Mutating a minibinder against a Nocardioides protein

The target was a putative restriction endonuclease domain-containing protein from Nocardioides sp., possibly just one domain of it.

Target sequence: MGAVTAARSTEPRLTRADLDAMPDDGRRHELLGGSIIVSPSPGFAHQSVVTSMFRLLDAAVPADLRLLPAPFDVALPSGDVVVPDLLVARLSDFTSRDLPAPPVLVVEVLSPSTRRRDLGEKLAAYRDAGVPHYWVVDPDGPHLLAHRLVDGDYPRTDVGPDDTWATDQPFPVSVTPRDLG

Starting binder: MNSEYLSLEELKKEAKRMLKIVKKKEPGDLVYEFQEFYQTFEFYVEHAEKKGKAFSVKARRYFEILLELYEEINR

Predicted starting complex, target first:
């Protein structure tokens, strides 16, 4: 699978206009690397973690930032359009229909089918867009992988189910992954 | 199999056959990944007639991914 990426530069590149022209079929559509990607509906375990993380972050988010759950389109500088499970962004960056700027924090909750994408292509898309904080929550365990943008790289902190991780960035918050599932 | 020969309808038929077999396998990352890529493949096939060549090219690309995953699952 990894050796195919160079040949893909000759594929047609679909755009935001192509994405916007698609009829609503009840599925989540994202635009990644010039391809429209369709994802299945999330399951109970996934939604339970999203809900728990939402409550945790909502209690901590300062007034100049806004937390939103999916669906809400984020238009990255690359031309990618993503729909993260949770996003936090400056209130002033939102339009009525989308977020056309990198969020301050993105949270993606893994499903078995999205693991490779969330830790590969989407991680690279968020890093290259300059998203300062990218958190991935794996419902198995559960555990948190907290990526932070440092000099164009995404070093990460791995937080086990029973560990409490406290951070001041992007705002003061503490996460114990077992409380999320 | 050389998928370049096959029409999109024939690719759809082959992908459905593979999906049926994959769904009977023990759960695992590859099985779930196949199912997700299948949805993207099916999306492109569904819209290719109206959206034209770009969608047809995408459908064939995703079929190749499905075939690679299928072979790995059955290795």
């Amino acid at each position: 699978m990894g050796a195919v990426t160079a040949a893909r530069s000759t594929e047609p590149r679909l755009t935001r206009a192509d994405l916007d022209a698609m009829p609503d079929d009840g599925r989540r559509h994202e635009l990644l690397g010039g391809s429209i990607i369709v994802s299945p509906s999330p399951g109970f375990a996934h939604q339970s973690v999203v809900t728990s993380m939402f409550r945790l972050l909502d209690a901590a988010v300062p007034a100049d930032l806004r937390l939103l759950p999916a669906p809400f389109d984020v238009a990255l500088p690359s031309g990618d359009v993503v729909v993260p499970d949770l996003l936090v962004a400056r209130l002033s960056d939102f339009t009525s229909r989308d977020l056309p700027a990198p969020p301050v924090l993105v949270v993606e909750v893994l499903s078995p089918s999205t693991r490779r994408r969330d830790l590969g292509e989407k991680l690279a898309a968020y890093r290259d867009a300059g998203v300062p904080h990218y958190w991935v929550v794996d419902p198995d365990g559960p555990h948190l992988l907290a990526h932070r943008l440092v000099d164009g790289d995404y070093p990460r902190t791995d937080v086990g189910p029973d560990d409490t991780w406290a951070t001041d960035q992007p705002f003061p918050v503490s996460v114990t992954p077992r409380d999320l599932g | 199999m050389n998928s370049e020969y096959l029409s999109l309808e024939e690719l759809k038929k082959e992908a459905k056959r593979m999906l049926k077999i994959v769904k009977k396998k023990e759960p695992g990352d590859l099985v779930y990944e196949f199912q997700e890529f299948y949805q993207t493949f099916e999306f492109y096939v569904e819209h290719a007639e109206k959206k034209g060549k770009a969608f047809s090219v995408k459908a064939r690309r995703y079929f190749e991914i499905l075939l690679e995953l299928y072979e790995e699952i059955n290795r």

Every structure and binding outcome here came from computation, not from experiment.

The first step combined V57A and Y62F, and computed binding went down sharply. In the starting binder, these helix 3 residues had rested against the target's P12 and I37, respectively. The mutations trimmed a small hydrophobic side chain and removed a hydroxyl. The variant could not be placed reliably on the target, so the contacts did not explain the loss. The starting design remained the parent sequence.

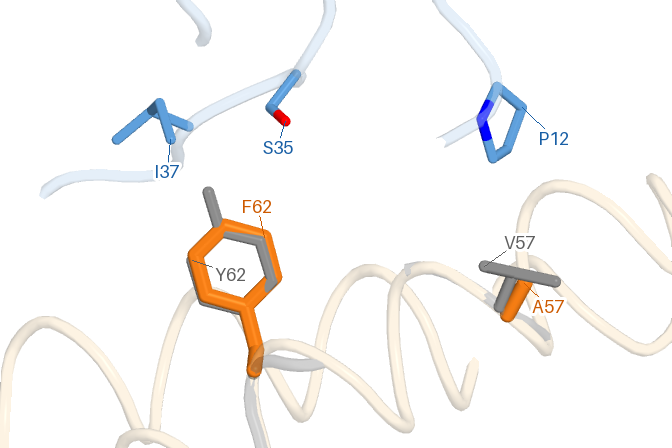
V57A and Y62F laid onto the parent's pose near target P12, S35 and I37, with old side chains gray, new ones orange and target residues blue. Here and below, any dashes link polar atoms that lie close in one sampled model; only those that persist from model to model count as bonds in the text.

S3V, K58Q and N74R came next and gave a large predicted loss. Binder positions 3 and 74 had no consistent target contact before or after. K58, however, had formed a salt bridge with target E11, hydrogen-bonded to S35 and the backbone of P12 and G34, and lain against L14. Glutamine, shorter and uncharged, only grazed this area, and binder E36 also lost its hydrogen bond to target S39. That made K58Q the likeliest cause, though it was not tested alone.

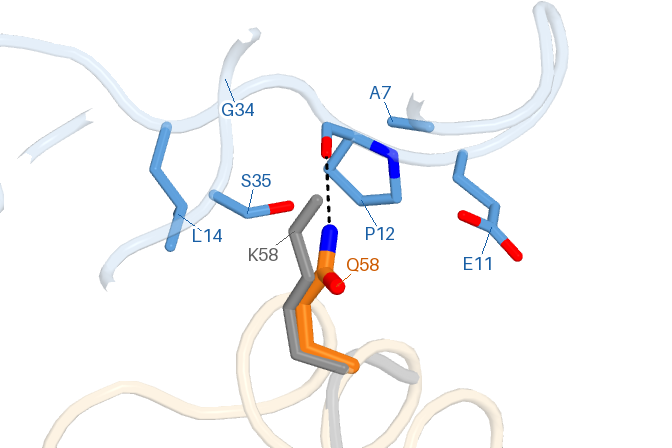
K58Q beside target E11, P12, L14, G34 and S35.

Pairing R61L with E64R was predicted to weaken binding greatly. Binder R61 had made another salt bridge to target E11, which leucine cannot form, while E64 had stayed clear of the target. Losing that charge pair was a plausible explanation, but the variant had no dependable bound model to check it against.

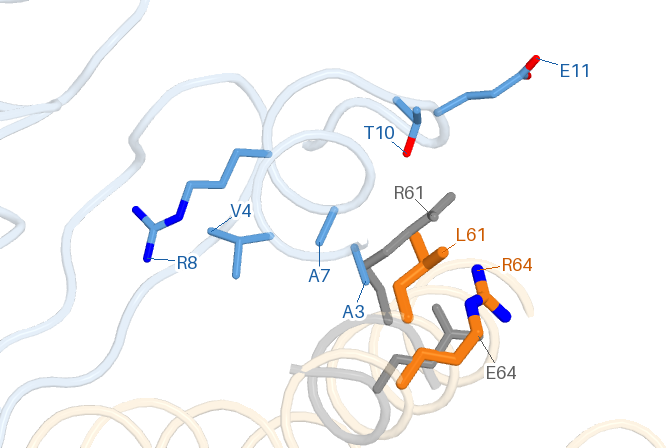
R61L and E64R near target A7, R8, T10 and E11.

With E36S and F55Y, computed binding fell a long way. Serine in helix 2 stayed against target P40 and S113 but lost the glutamate's bonds to S39 and R117. Tyrosine at 55 kept target L14 but no longer met M22, and binder H47 and K51 left M22 too. The added hydroxyl may have disturbed this hydrophobic cluster. A new salt bridge from binder D29 to target R115 was not enough to compensate.

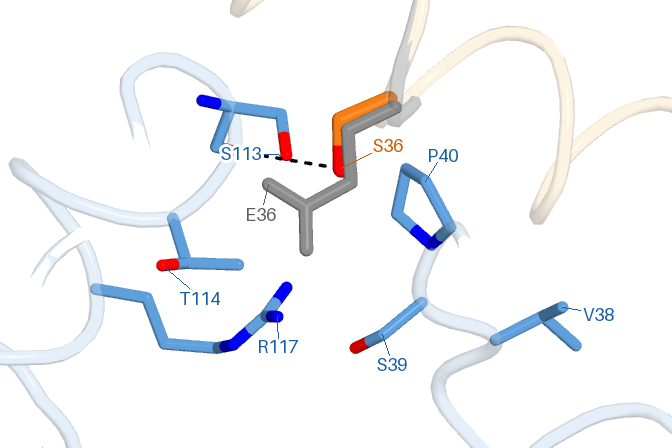
E36S among target S39, P40, S113 and R117.

The next step, Y32E, Y44H and F55L, produced a heavy predicted loss. Binder Y32 had sat against target P112 and S113, Y44 against L14 and I36 with a hydrogen bond to the I36 backbone, and F55 against L14 and M22. Shrinking both rings around L14 could have loosened the fit, but the modelled placement was too uncertain to single out any mutation.

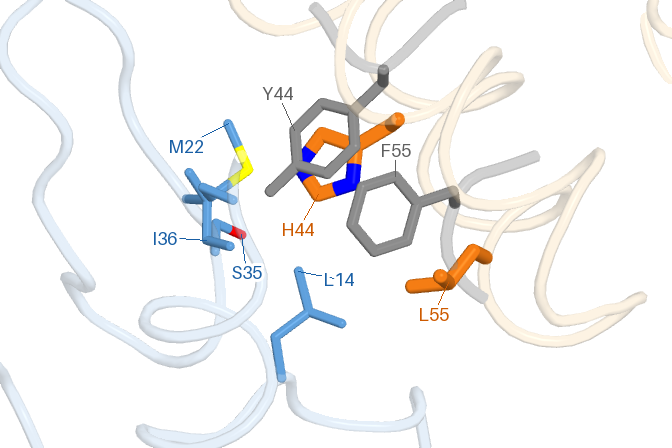
Y44H and F55L near target L14, M22, S35 and I36.

L30A with F37Y also sent computed binding steeply down. Binder L30 had made no lasting target contact, and F37 had only brushed target R117, so the interface offered little explanation. No reliable complex emerged. Removing the leucine might have disturbed the binder's own helix packing, but that was only a guess.

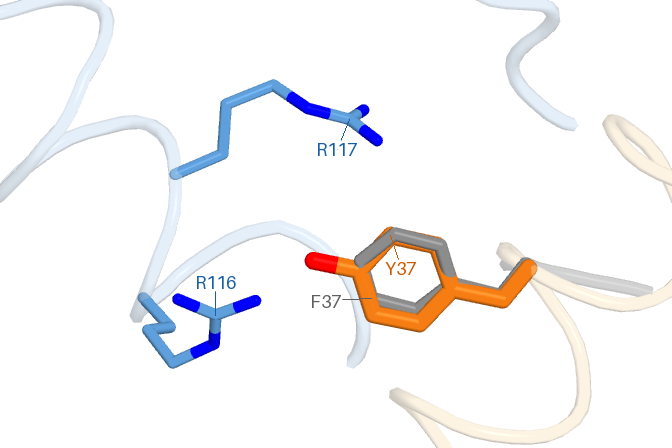
F37Y laid onto the parent's pose beside target R116 and R117.

For D29N and K58L, the result was a large predicted loss, with no trustworthy binding position. Binder D29 had been at the fringe, near target P112 and R115. Leucine at 58 offered a hydrocarbon chain but no amine for target E11 or the nearby backbone carbonyls. Together with the glutamine variant, this suggested that the site favored lysine's long reach and charged tip.

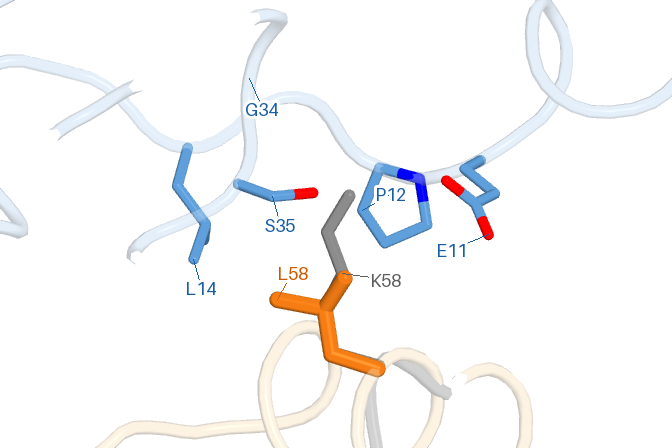
K58L laid onto the parent's pose among target E11, P12, L14, G34 and S35.

E33M plus F55D was predicted to weaken binding severely. The binder adopted a different pose, in which M33 touched target G120 in place of the glutamate's salt bridge to R116, and D55 made no stable contact. A carboxylate is a poor match for the greasy L14 and M22 that phenylalanine had covered, though either mutation could have driven the shift. The parent sequence was still the starting design.

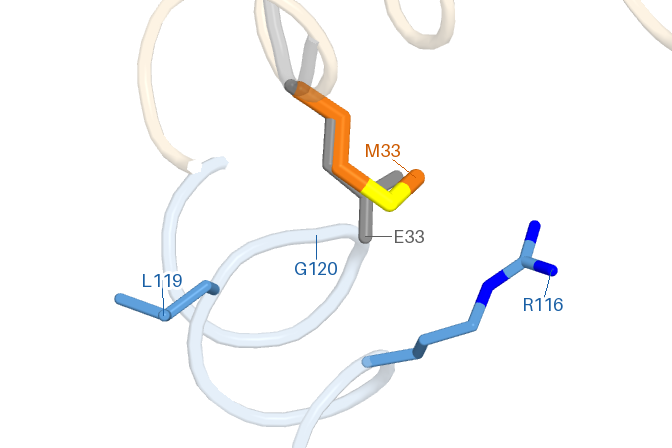
E33M near target R116, L119 and G120, with the old binder laid onto the new pose.

F37Y, Q39M and E64R went in together, and computed binding went up. Binder Q39 had contacted only target P40, whereas methionine spread across R27, V38, S39 and P40. Its flexible, nonpolar chain probably filled that surface better. Y37 still just skimmed target R117, R64 stayed off the interface, and binder D29 gained the salt bridge to target R115. Q39M was the leading explanation, although it was not isolated. All three mutations entered the new parent sequence, and the presence of F37Y and E64R shifted suspicion for the earlier losses toward L30A and R61L.

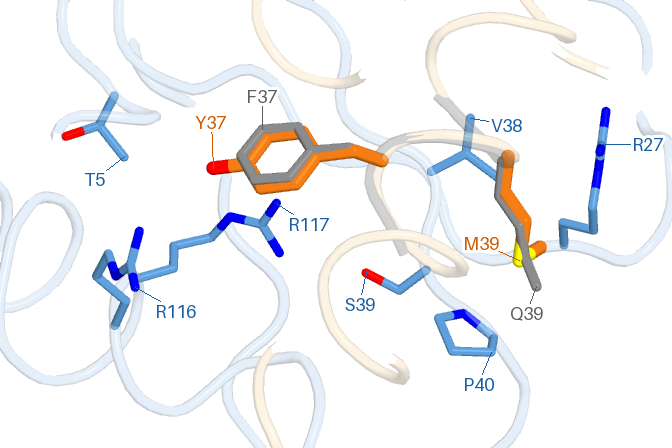
Q39M and F37Y with target R27, V38, S39, P40, R116 and R117.

On this new parent, E36K, R61F and Y62S brought a large predicted loss. Lysine put a positive charge close to target R117, where glutamate had formed a salt bridge, and presumably repelled it. F61 touched target E11 but could not pair with its charge. Serine at 62 lost the tyrosine's contacts with target S35 and I37. Any of these could have contributed.

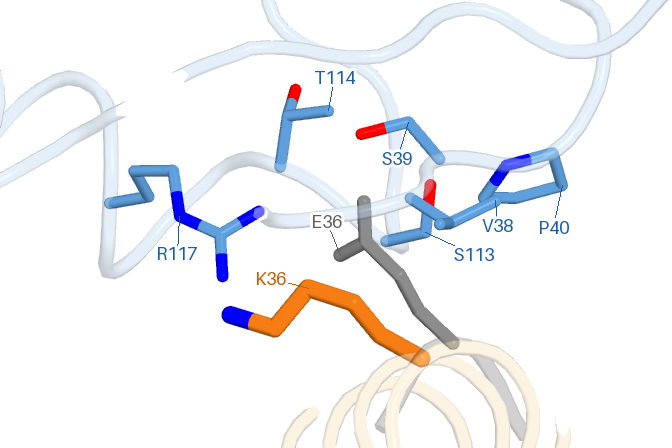
E36K near target S39, P40, S113 and R117.

Computed binding went down with E36Y, H47W and R61T. Y36 found target I37, S113 and T114 and hydrogen-bonded to R117, while W47 kept the histidine's partners, target M22 and P23. The short threonine hardly reached target E11. Elsewhere, binder D29 lost its salt bridge, Y32 left target S113 and Y62 left S35. The tyrosine's new contacts apparently did not make up for these losses, and the parent sequence stood.

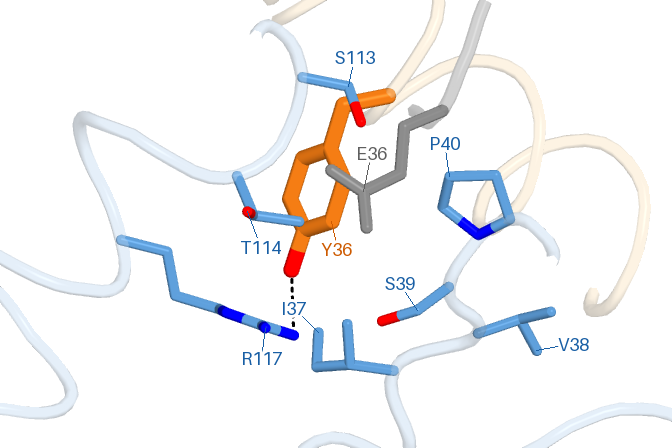
E36Y beside target I37, S113, T114 and R117.

F55I and E72P were predicted to weaken binding drastically, and left the bound arrangement unresolved. Branched isoleucine may not have spanned target L14 and M22 as the flat ring had. Binder E72 had not engaged the target, but proline tends to break a helix, so damage to the end of helix 3 was also possible.

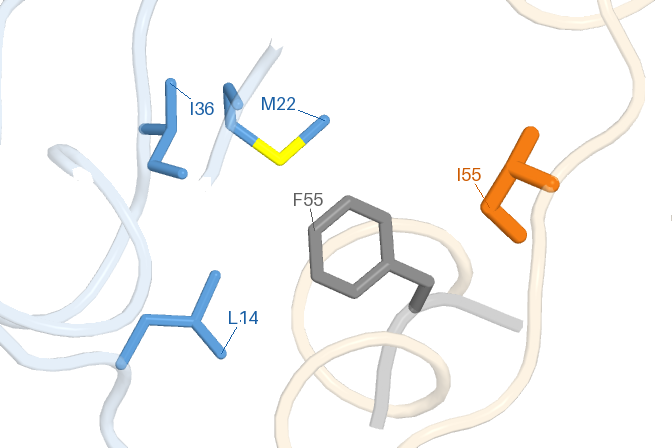
F55I laid onto the parent's pose near target L14, M22 and I36.

Y32E returned alongside H47Q, for a large predicted loss. Glutamate at 32 preserved the contacts with target P112 and S113. Glutamine at 47, in contrast, lost target P23 and made only glancing contact with M22, while binder K51 lost M22 and F43 lost target H29. A ring at 47 seemed to help hold this part of the interface together.

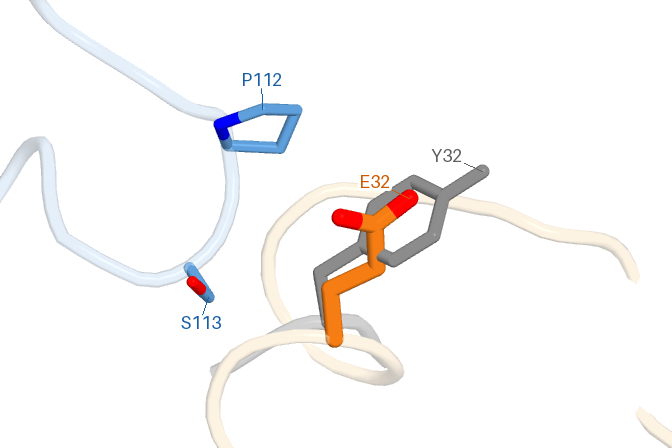
Y32E against target P112 and S113.

After F43H, E46K and A54G, computed binding dropped far below the parent's. Binder F43 had nestled among target M22, H29, I36 and V38, a largely hydrophobic site for a smaller, more polar histidine. E46K reversed a charge that had paired with target R27, and A54G removed the methyl against target P12 while making the helix more flexible. Without a credible model of the complex, these effects could not be separated.

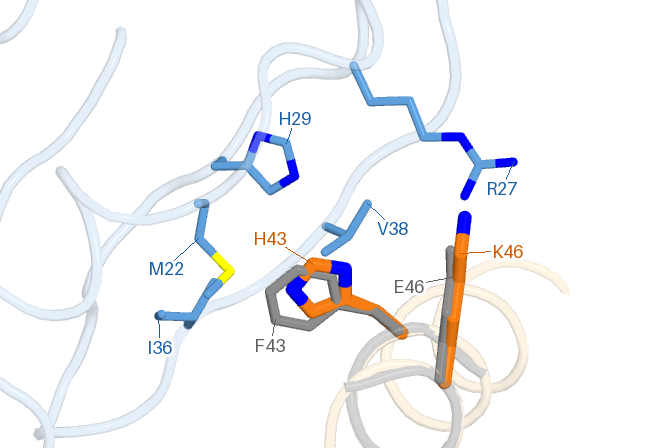
F43H and E46K near target M22, R27, H29, I36 and V38.

Combining Y32E with E36A gave a predicted gain. Binder E32 again met target P112 and S113, while A36 kept only P40, giving up hydrogen bonds to S39 and S113 and the salt bridge to R117. The contacts did not explain the improvement. Possibly alanine's preference for helices helped, or an acid at 32 suited the nearby arginine-rich target helix. Both mutations were carried into the parent sequence. In hindsight, this pointed toward H47Q in the earlier Y32E pair, and toward F55Y in the E36S pair.

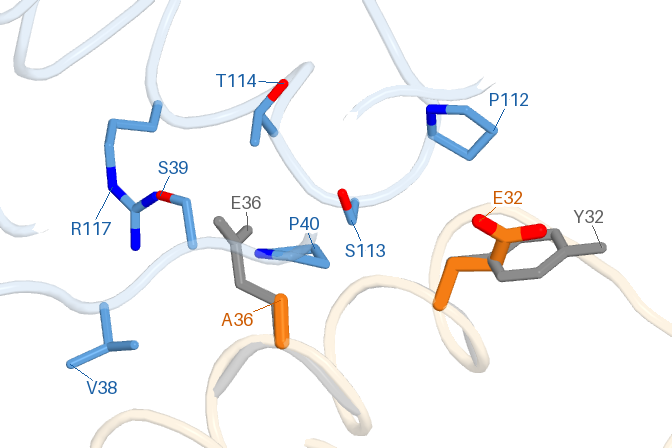
E36A and Y32E near target S39, P40, P112, S113 and R117.

V57D with Y62H was predicted to weaken binding. Aspartate still touched target P12, but placed a negative charge by a nonpolar ring and next to target E11. Histidine lost target I37 and scarcely met S35. Binder M39 also lost target V38, and R61 lost a hydrogen bond to S35. Poorer hydrophobic coverage was a reasonable inference, and neither mutation was kept.

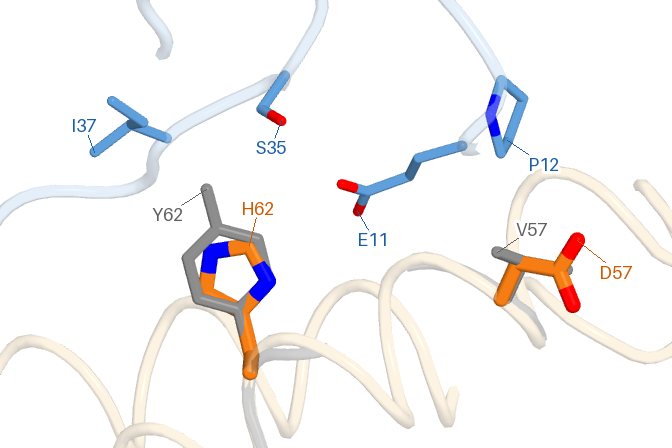
V57D and Y62H near target E11, P12, S35 and I37.

The best design overall carried Y32E, E36A, F37Y, Q39M and E64R. Its predicted binding was far stronger than that of the starting binder, and its interface was modelled with confidence.

Final binder: MNSEYLSLEELKKEAKRMLKIVKKKEPGDLVEEFQAYYMTFEFYVEHAEKKGKAFSVKARRYFRILLELYEEINR

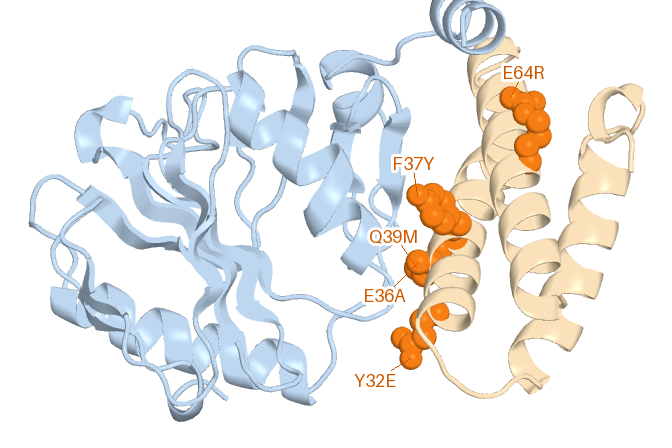
The final complex, with the target pale blue, the binder pale orange and side chains that differ from the start as orange spheres.

Taken together, the predictions favored an aromatic cluster of binder F43, Y44, H47 and F55 over the target's L14, M22, P23 and I36. Binder Y44 and T40 added hydrogen bonds to the backbone of the target's I36 and V38. Around that cluster, the best design used methionine at 39 to reach target V38 and P40, tyrosine at 62 for I37, and small nonpolar residues at 54 and 57 for P12.

The favored charges complemented the target at each end: binder K58 and R61 at target E11, and binder D29 and E33 at target R115 and R116. Position 32 accepted glutamate, and position 36 needed no salt bridge, with alanine sufficing in that combination.

The predictions argued against replacing F55, removing the ring at 47, shrinking the aromatics at 43, 44 or 62, neutralizing 58 or 61, and putting a positive charge beside target R117. Since every step changed several residues, these preferences were inferences from combinations rather than established effects of single mutations.